User: The target is a bacterial LysR-type helix-turn-helix domain protein: MEYKTTAKLVIQACDKDLPGVFGHGCVLLLQGIAREHSLNRAAKSMGMAYSKAWRIVNEAEGQLGCKLIERDGARGSTLTPAGERAIAVYEELQADINNVIATKANDLIASIKE

The starting design is a 77-residue minibinder: SDDYYDPFTEYKEKQDAIANKFLEKVDIERRKYLIEEKGIDPNDELAIQDLIDVLFHKLMKKFWAKVEAFIAYLKAQ

Structure prediction before any mutation:
């Protein structure tokens, strides 16, 4: 029997009073903001409610302790340097996780049957 | 797996309602007001959208700050 195994990384501070996570949804929104220069436009392109998109980014900023986007009435919204680095860090870690799964998952799962 | 607890879950629907009301006003009356008040070219959709994003952020942040203060108050009881 062949299996399809996946995992999605979430990053969360140890502080239990901080809401949310930094996860894949935020990475997609940040990439959308880099293209569209607007959180609302990025949310629309993903079929996501504007308030949900706002919460995803706001919670991720709280989790990471830094601003990820800059809102500016003259040039539109852009990623901060931390926002660009957050995408890169998330993608690198997720790729490493995917590689571990690709190399180990089927043999480990097969071992369940003794 | 990590246990995840979000104490703000029950307030998200209230925030969504406030957001929808804001967007309704922006599409009907506030867009006109922003153009007149800020002197923005009515055909400059990027400039209009950018100001909407700024105003939306301020509104959502103000609401969420009240939610956080209320939850903090409950934890202190």
């Amino acid at each position: 029997m062949e299996y399809k195994t996946t995992a999605k990384l979430v990053i969360q501070a140890c502080d239990k009073d901080l809401p949310g996570v930094f996860g894949h949804g935020c990475v997609l929104l940040l990439q959308g903001i880099a293209r569209e220069h607007s959180l609302n436009r990025a949310a629309k392109s993903m079929g996501m409610a504007y308030s949900k998109a706002w919460r995803i980014v706001n919670e991720a900023e709280g989790q990471l302790g830094c601003k990820l986007i800059e809102r500016d009435g003259a040039r539109g919204s852009t990623l901060t340097p931390a926002g660009e680095r957050a995408i890169a860090v998330y993608e690198e870690l997720q790729a490493d996780i995917n590689n571990v799964i690709a190399t180990k998952a089927n043999d480990l799962i097969a071992s369940i049957k003794e | 797996s990590d246990d995840y607890y979000d104490p703000f879950t029950e307030y998200k629907e209230k925030q969504d309602a406030i957001a929808n009301k804001f967007l309704e006003k922006v599409d009907i009356e506030r867009r006109k007001y922003l153009i007149e008040e800020k002197g923005i070219d009515p055909n400059d959709e990027l400039a209009i959208q950018d100001l909407i994003d700024v105003l939306f952020h301020k509104l959502m942040k103000k609401f969420w700050a009240k939610v956080e203060a209320f939850i903090a108050y409950l934890k202190a009881q």

How does it sit?

Reply: Two binder helices meet the target around its Tyr50, Ser51, Trp54 and Arg55. Binder Phe56, His57, Met60 and Trp64 gather around target Trp54, while binder Asp16 pairs with target Arg55 and binder Asp53 hydrogen-bonds to target Ser38. All structures and binding outcomes here are computed, not measured. Each round makes replacements in the parent sequence, the best binder so far.

User: Is binding gained or reduced with tyrosine 4 to glutamine and glutamate 45 to tyrosine?

Reply: Greatly reduced, in the prediction. Tyr4 has no steady contact and Glu45 only grazes target Arg41, so their contacts don't explain why the variant cannot be reliably placed.

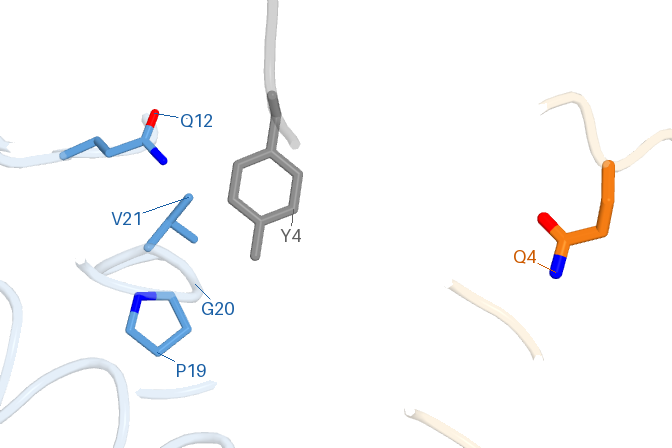
Tyrosine 4 (gray) to glutamine (orange), overlaid on the parent's pose near target Pro19 and Val21 (blue). The close-ups each come from a single predicted structure, whose polar contacts are dashed; only those that persist from model to model count as bonds in the text.

User: Would aspartate 27 to glutamate and leucine 51 to tyrosine make a stronger or weaker binder?

Reply: Much stronger, as modelled, and this becomes the parent sequence. Asp27 has no steady partner, whereas Glu27 hydrogen-bonds to target Asn40 and forms a salt bridge with target Lys44. Leu51 brushes target Gly73, and Tyr51 makes no lasting contact. Glutamate's longer reach may help, though neither replacement is tested alone.

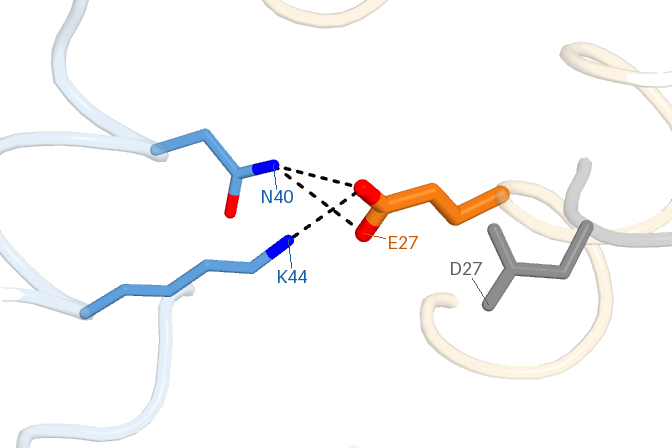
Aspartate 27 to glutamate, with target Asn40 and Lys44.

User: Briefly, what follows from arginine 31 to lysine and phenylalanine 56 to leucine?

Reply: A large predicted decline. Lys31 avoids Arg31's closeness to the like-charged target Lys44. Leu56 keeps Phe56's contact with target Tyr50 but loses target Asn40, and binder Leu23 leaves that tyrosine. Looser packing may contribute.

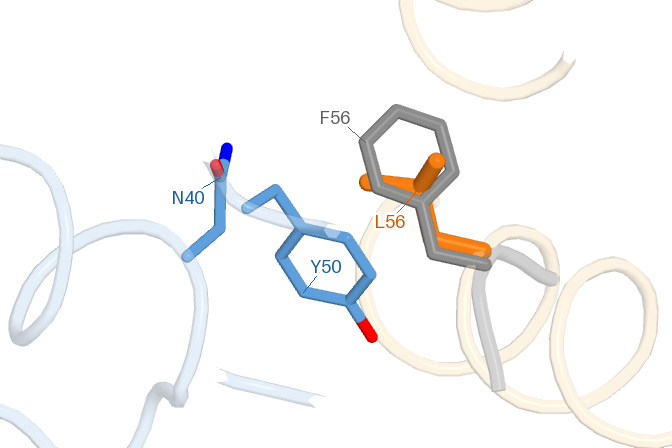
Phenylalanine 56 to leucine, with target Asn40 and Tyr50.

User: How does glutamate 45 to tyrosine with methionine 60 to isoleucine compare with the parent sequence?

Reply: Its predicted affinity falls far short, and no dependable pose emerges. Glu45 is peripheral, but Met60 lies against target Tyr50, Ser51 and Trp54, where branched isoleucine may fit less well than flexible methionine. Tyr45, however, appears in both variants that lack a pose, so either could be responsible.

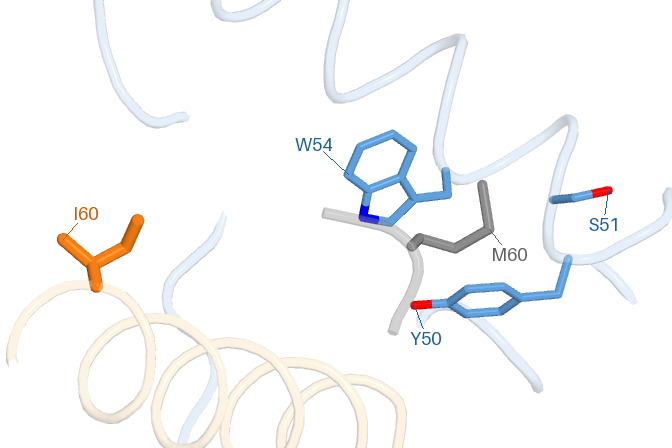
Methionine 60 to isoleucine, overlaid on the parent's pose near target Tyr50, Ser51 and Trp54.

User: Is binding gained or reduced with glutamine 49 to serine and glutamate 68 to tyrosine?

Reply: Gained, by prediction, and both join Glu27 and Tyr51 in the parent sequence. Position 49 switches its hydrogen bond from target Asn40 to Arg41. Glu68 sits near the like-charged target Glu59, whereas Tyr68 hydrogen-bonds to it and rests against target Pro19. Trading repulsion for contact plausibly helps, though Ser49 may share the credit.

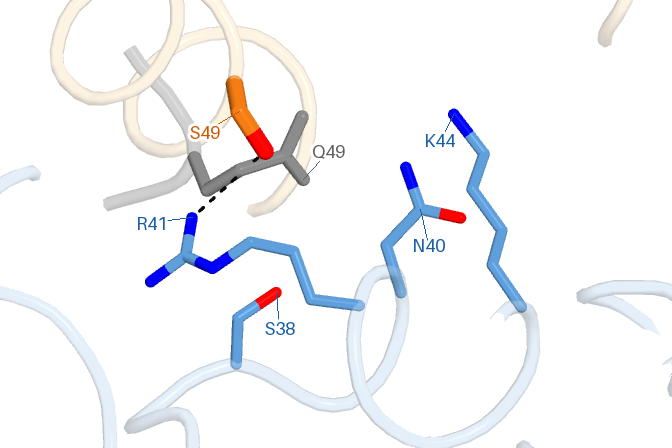
Glutamine 49 to serine, with target Asn40 and Arg41.

User: Stronger or weaker with serine 1 to aspartate and aspartate 53 to valine?

Reply: Predicted to be far weaker, without a credible placement. Ser1 hardly reaches the target, but Asp53 hydrogen-bonds to target Ser38 and the backbone of Leu39 and Asn40. Valine's side chain cannot do that, making it the likelier cause.

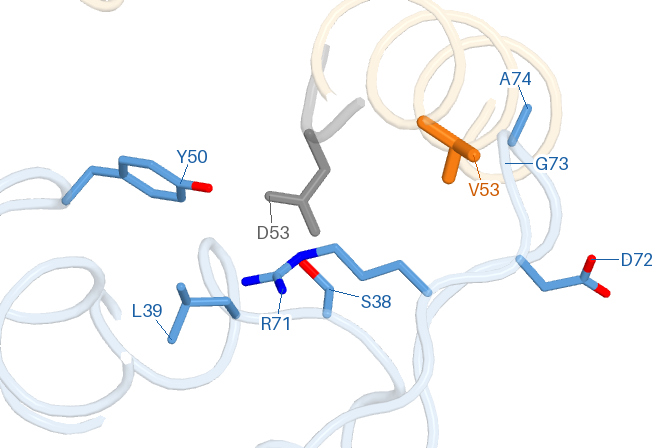
Aspartate 53 to valine, overlaid on the parent's pose near target Ser38 and Leu39.

User: Sum up the effect of phenylalanine 56 to serine and tyrosine 68 to aspartate.

Reply: A steep computed decline. Ser56 still touches target Tyr50 but loses Asn40. Asp68 gives up tyrosine's contacts with target Pro19 and Glu59, and an acid probably suits that acidic neighbourhood poorly.

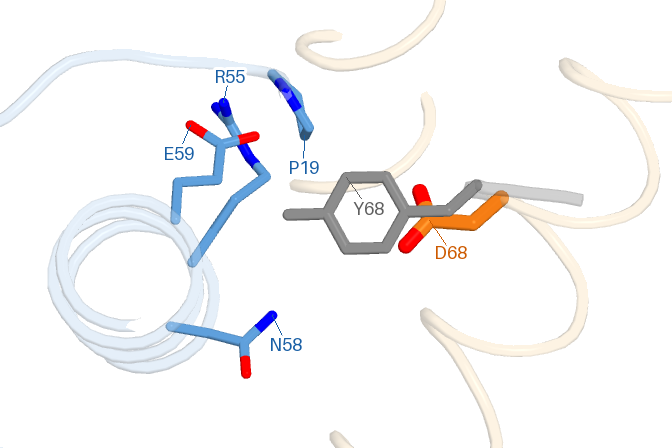
Tyrosine 68 to aspartate, with target Pro19 and Glu59.

User: How does lysine 12 to arginine with lysine 61 to arginine compare?

Reply: It falls short of the parent sequence in predicted affinity. Like the lysines, Arg12 pairs with target Glu59 beside Arg55, and Arg61 lies against target Trp54. These contacts don't explain the drop, although hydrogen bonds around target Ser51 rearrange.

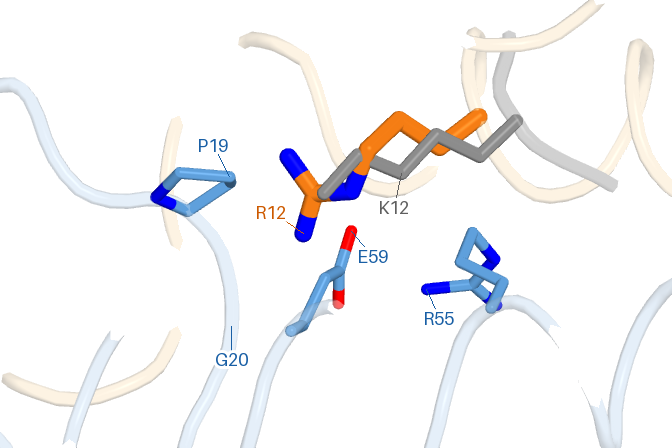
Lysine 12 to arginine, with target Arg55 and Glu59.

User: Is binding gained or reduced with leucine 46 to arginine and tyrosine 68 to tryptophan?

Reply: Sharply reduced in the model, and the pose shifts. Arg46 keeps leucine's contact with target Arg41 but brings like charges together. Trp68 retains target Pro19 and loses Glu59, to which tyrosine hydrogen-bonds. Both changes could hurt.

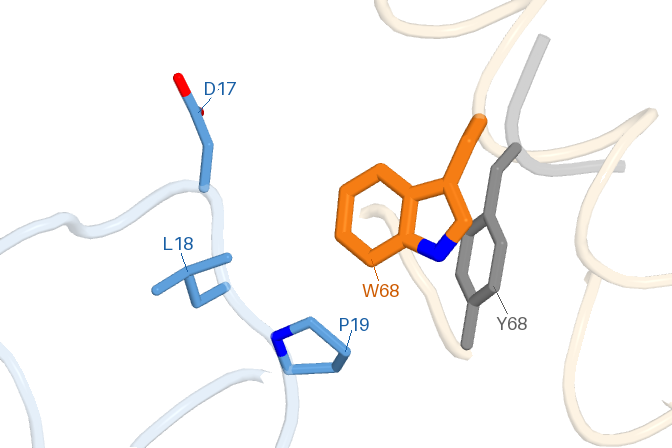
Tyrosine 68 to tryptophan near target Asp17, Leu18 and Pro19, with the old binder overlaid on the new pose.

User: Would aspartate 53 to proline and tyrosine 68 to leucine be stronger or weaker?

Reply: Much weaker by prediction, with no trustworthy pose. Neither new side chain can reproduce the hydrogen bonds of Asp53 around target Ser38 or of Tyr68 to target Glu59. Proline may also distort the binder's second helix.

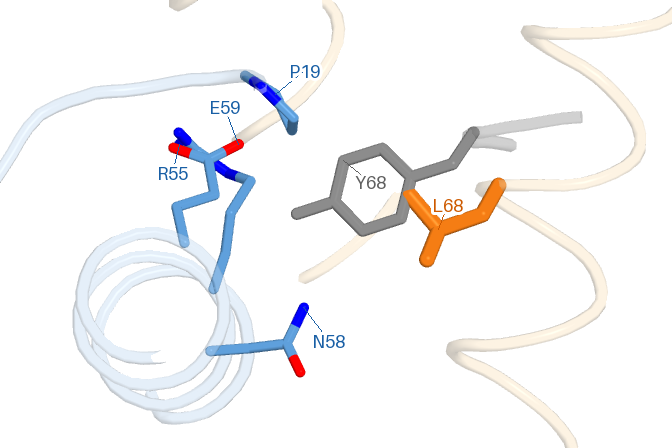
Tyrosine 68 to leucine, overlaid on the parent's pose near target Pro19 and Glu59.

User: In brief, what comes of tyrosine 4 to glutamine and aspartate 16 to tyrosine?

Reply: A predicted decline. In this parent, loop residue Tyr4 touches target Val21, and Gln4 does not. Tyr16, in the first helix, lies against target Ser51 and Arg55 but lacks aspartate's salt bridge to that arginine. Bulk may be a poor substitute for charge.

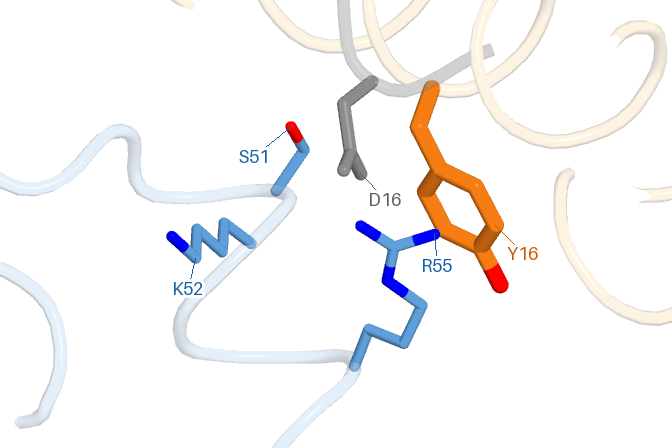
Aspartate 16 to tyrosine, with target Ser51, Lys52 and Arg55.

User: How does leucine 23 to phenylalanine with aspartate 53 to lysine compare?

Reply: Its expected affinity is far below the parent's, and its placement is uncertain. Phe23 adds bulk where leucine meets target Tyr50. Lys53 puts a long, positive side chain where the target backbone probably prefers a hydrogen-bond acceptor.

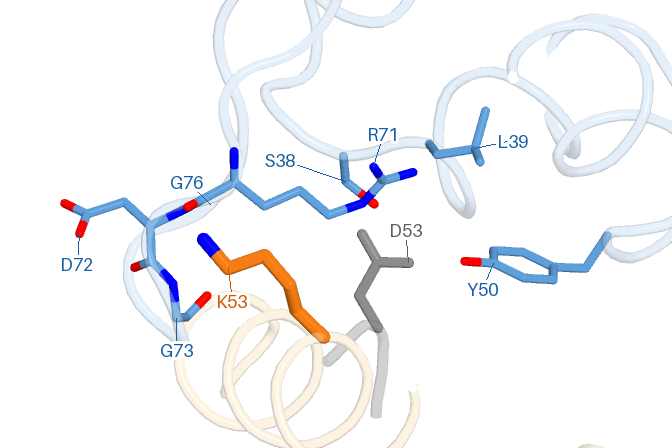
Aspartate 53 to lysine, overlaid on the parent's pose near target Ser38, Leu39 and Arg71.

User: Is binding gained or reduced with tyrosine 51 to asparagine and phenylalanine 56 to valine?

Reply: Neither; predicted binding is about the same, so the parent sequence stays. Position 51 trades packing against target Ala74 for a backbone hydrogen bond with target Gly73. Val56 keeps target Tyr50 and loses Asn40, as leucine and serine do, so that loss alone cannot explain those earlier declines.

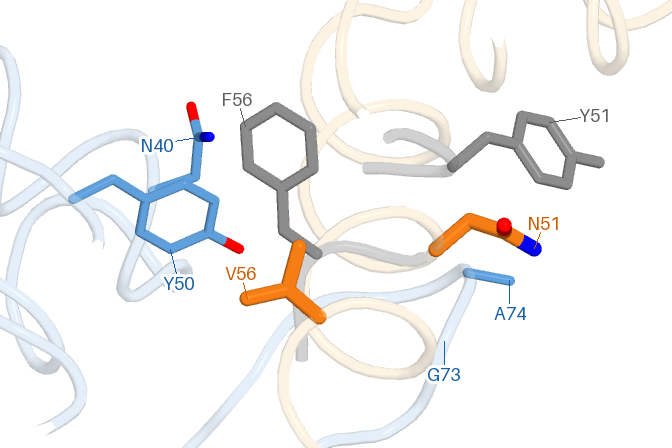
Phenylalanine 56 to valine and tyrosine 51 to asparagine, with target Asn40, Tyr50, Gly73 and Ala74.

User: Stronger or weaker with aspartate 16 to asparagine and lysine 61 to tyrosine?

Reply: Weaker, as computed. Tyr61 meets target Trp54 as lysine does. Neutral Asn16 preserves contacts with target Ser51 and Lys52 but forfeits the salt bridge to Arg55, again suggesting that the charge matters.

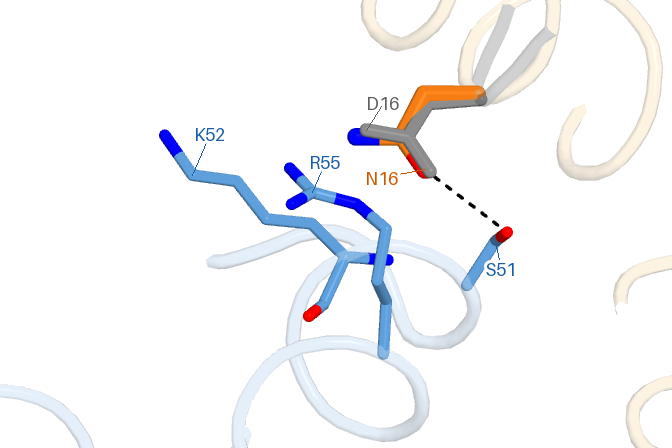
Aspartate 16 to asparagine, with target Ser51, Lys52 and Arg55.

User: Give a short verdict on tryptophan 64 to asparagine and lysine 75 to glutamate.

Reply: A large modelled decline, leaving no reliable pose. Lys75 only skims target Lys16 and Asp17. Trp64 covers target Trp54 and Arg55 and hydrogen-bonds to Ser51, so losing its broad ring is the more plausible cause.

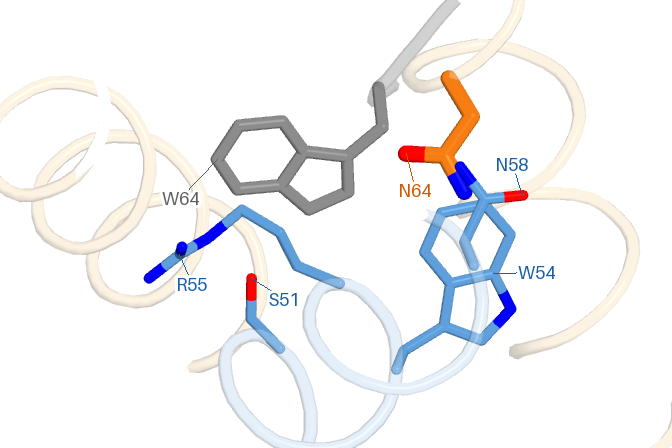
Tryptophan 64 to asparagine, overlaid on the parent's pose near target Ser51, Trp54 and Arg55.

User: How does phenylalanine 56 to tyrosine with tryptophan 64 to valine compare?

Reply: It trails the parent sequence in predicted affinity. Tyr56 maintains the packing against target Asn40 and Tyr50. Val64 still touches target Trp54 but loses Ser51 and Arg55, suggesting that a small hydrophobic residue does only part of tryptophan's job.

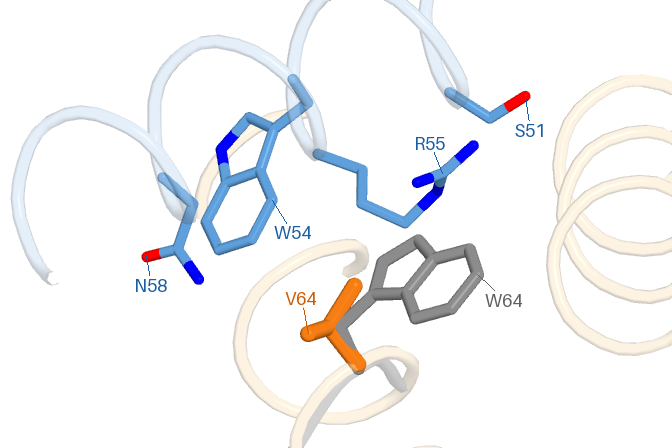
Tryptophan 64 to valine, with target Ser51, Trp54 and Arg55.

User: Is binding gained or reduced with asparagine 20 to phenylalanine and histidine 57 to tyrosine?

Reply: Reduced, in the prediction. Phe20 keeps target Ala49 but loses asparagine's hydrogen bond to the backbone of target Ser51. Tyr57 lies against target Trp54 and Arg71 without histidine's hydrogen bonds to them. Either polar loss could matter.

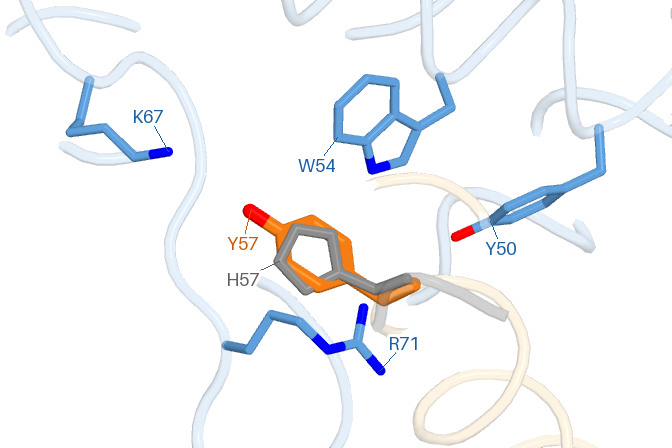
Histidine 57 to tyrosine, with target Tyr50, Trp54 and Arg71.

User: Which design ranks best overall?

Reply: The one combining aspartate 27 to glutamate, glutamine 49 to serine, leucine 51 to tyrosine and glutamate 68 to tyrosine. It has a confidently modelled interface and is predicted to bind far better than the start.

Its sequence is: SDDYYDPFTEYKEKQDAIANKFLEKVEIERRKYLIEEKGIDPNDELAISDYIDVLFHKLMKKFWAKVYAFIAYLKAQ

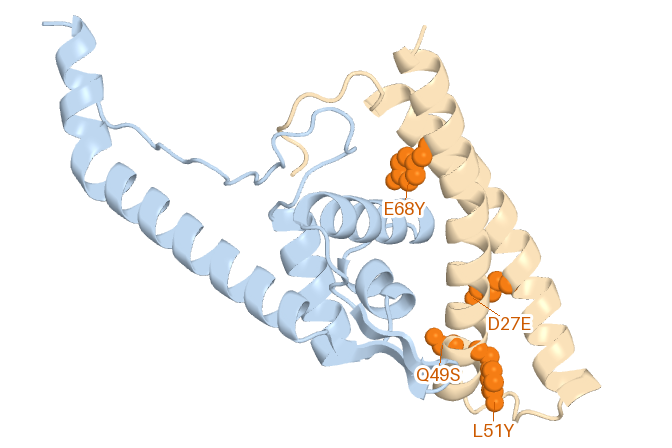
The final complex, with the target pale blue, the binder pale orange and side chains differing from the start as orange spheres.

User: What does this target want from a binder?

Reply: Because replacements come in pairs, individual preferences are inferences. The predictions favor short acids at binder positions 53 and 16: Asp53 for target Ser38 and the adjoining backbone, and Asp16 for target Arg55. Around target Tyr50, Ser51 and Trp54, they favor the binder's flexible Met60, broad Trp64 and hydrogen-bonding His57 and Asn20.

At the edges, binder Tyr68 suits target Pro19 and Glu59, and small, polar Ser49 meets target Arg41. Binder Glu27 and Tyr51 are favored together, although Glu27 has no steady contact in the final model. Position 56 can accept valine, at least alongside Asn51.

The predictions argue against replacing Asp53, neutralizing Asp16, shrinking Trp64, or placing an acid near target Glu59 or a positive charge beside target Arg41.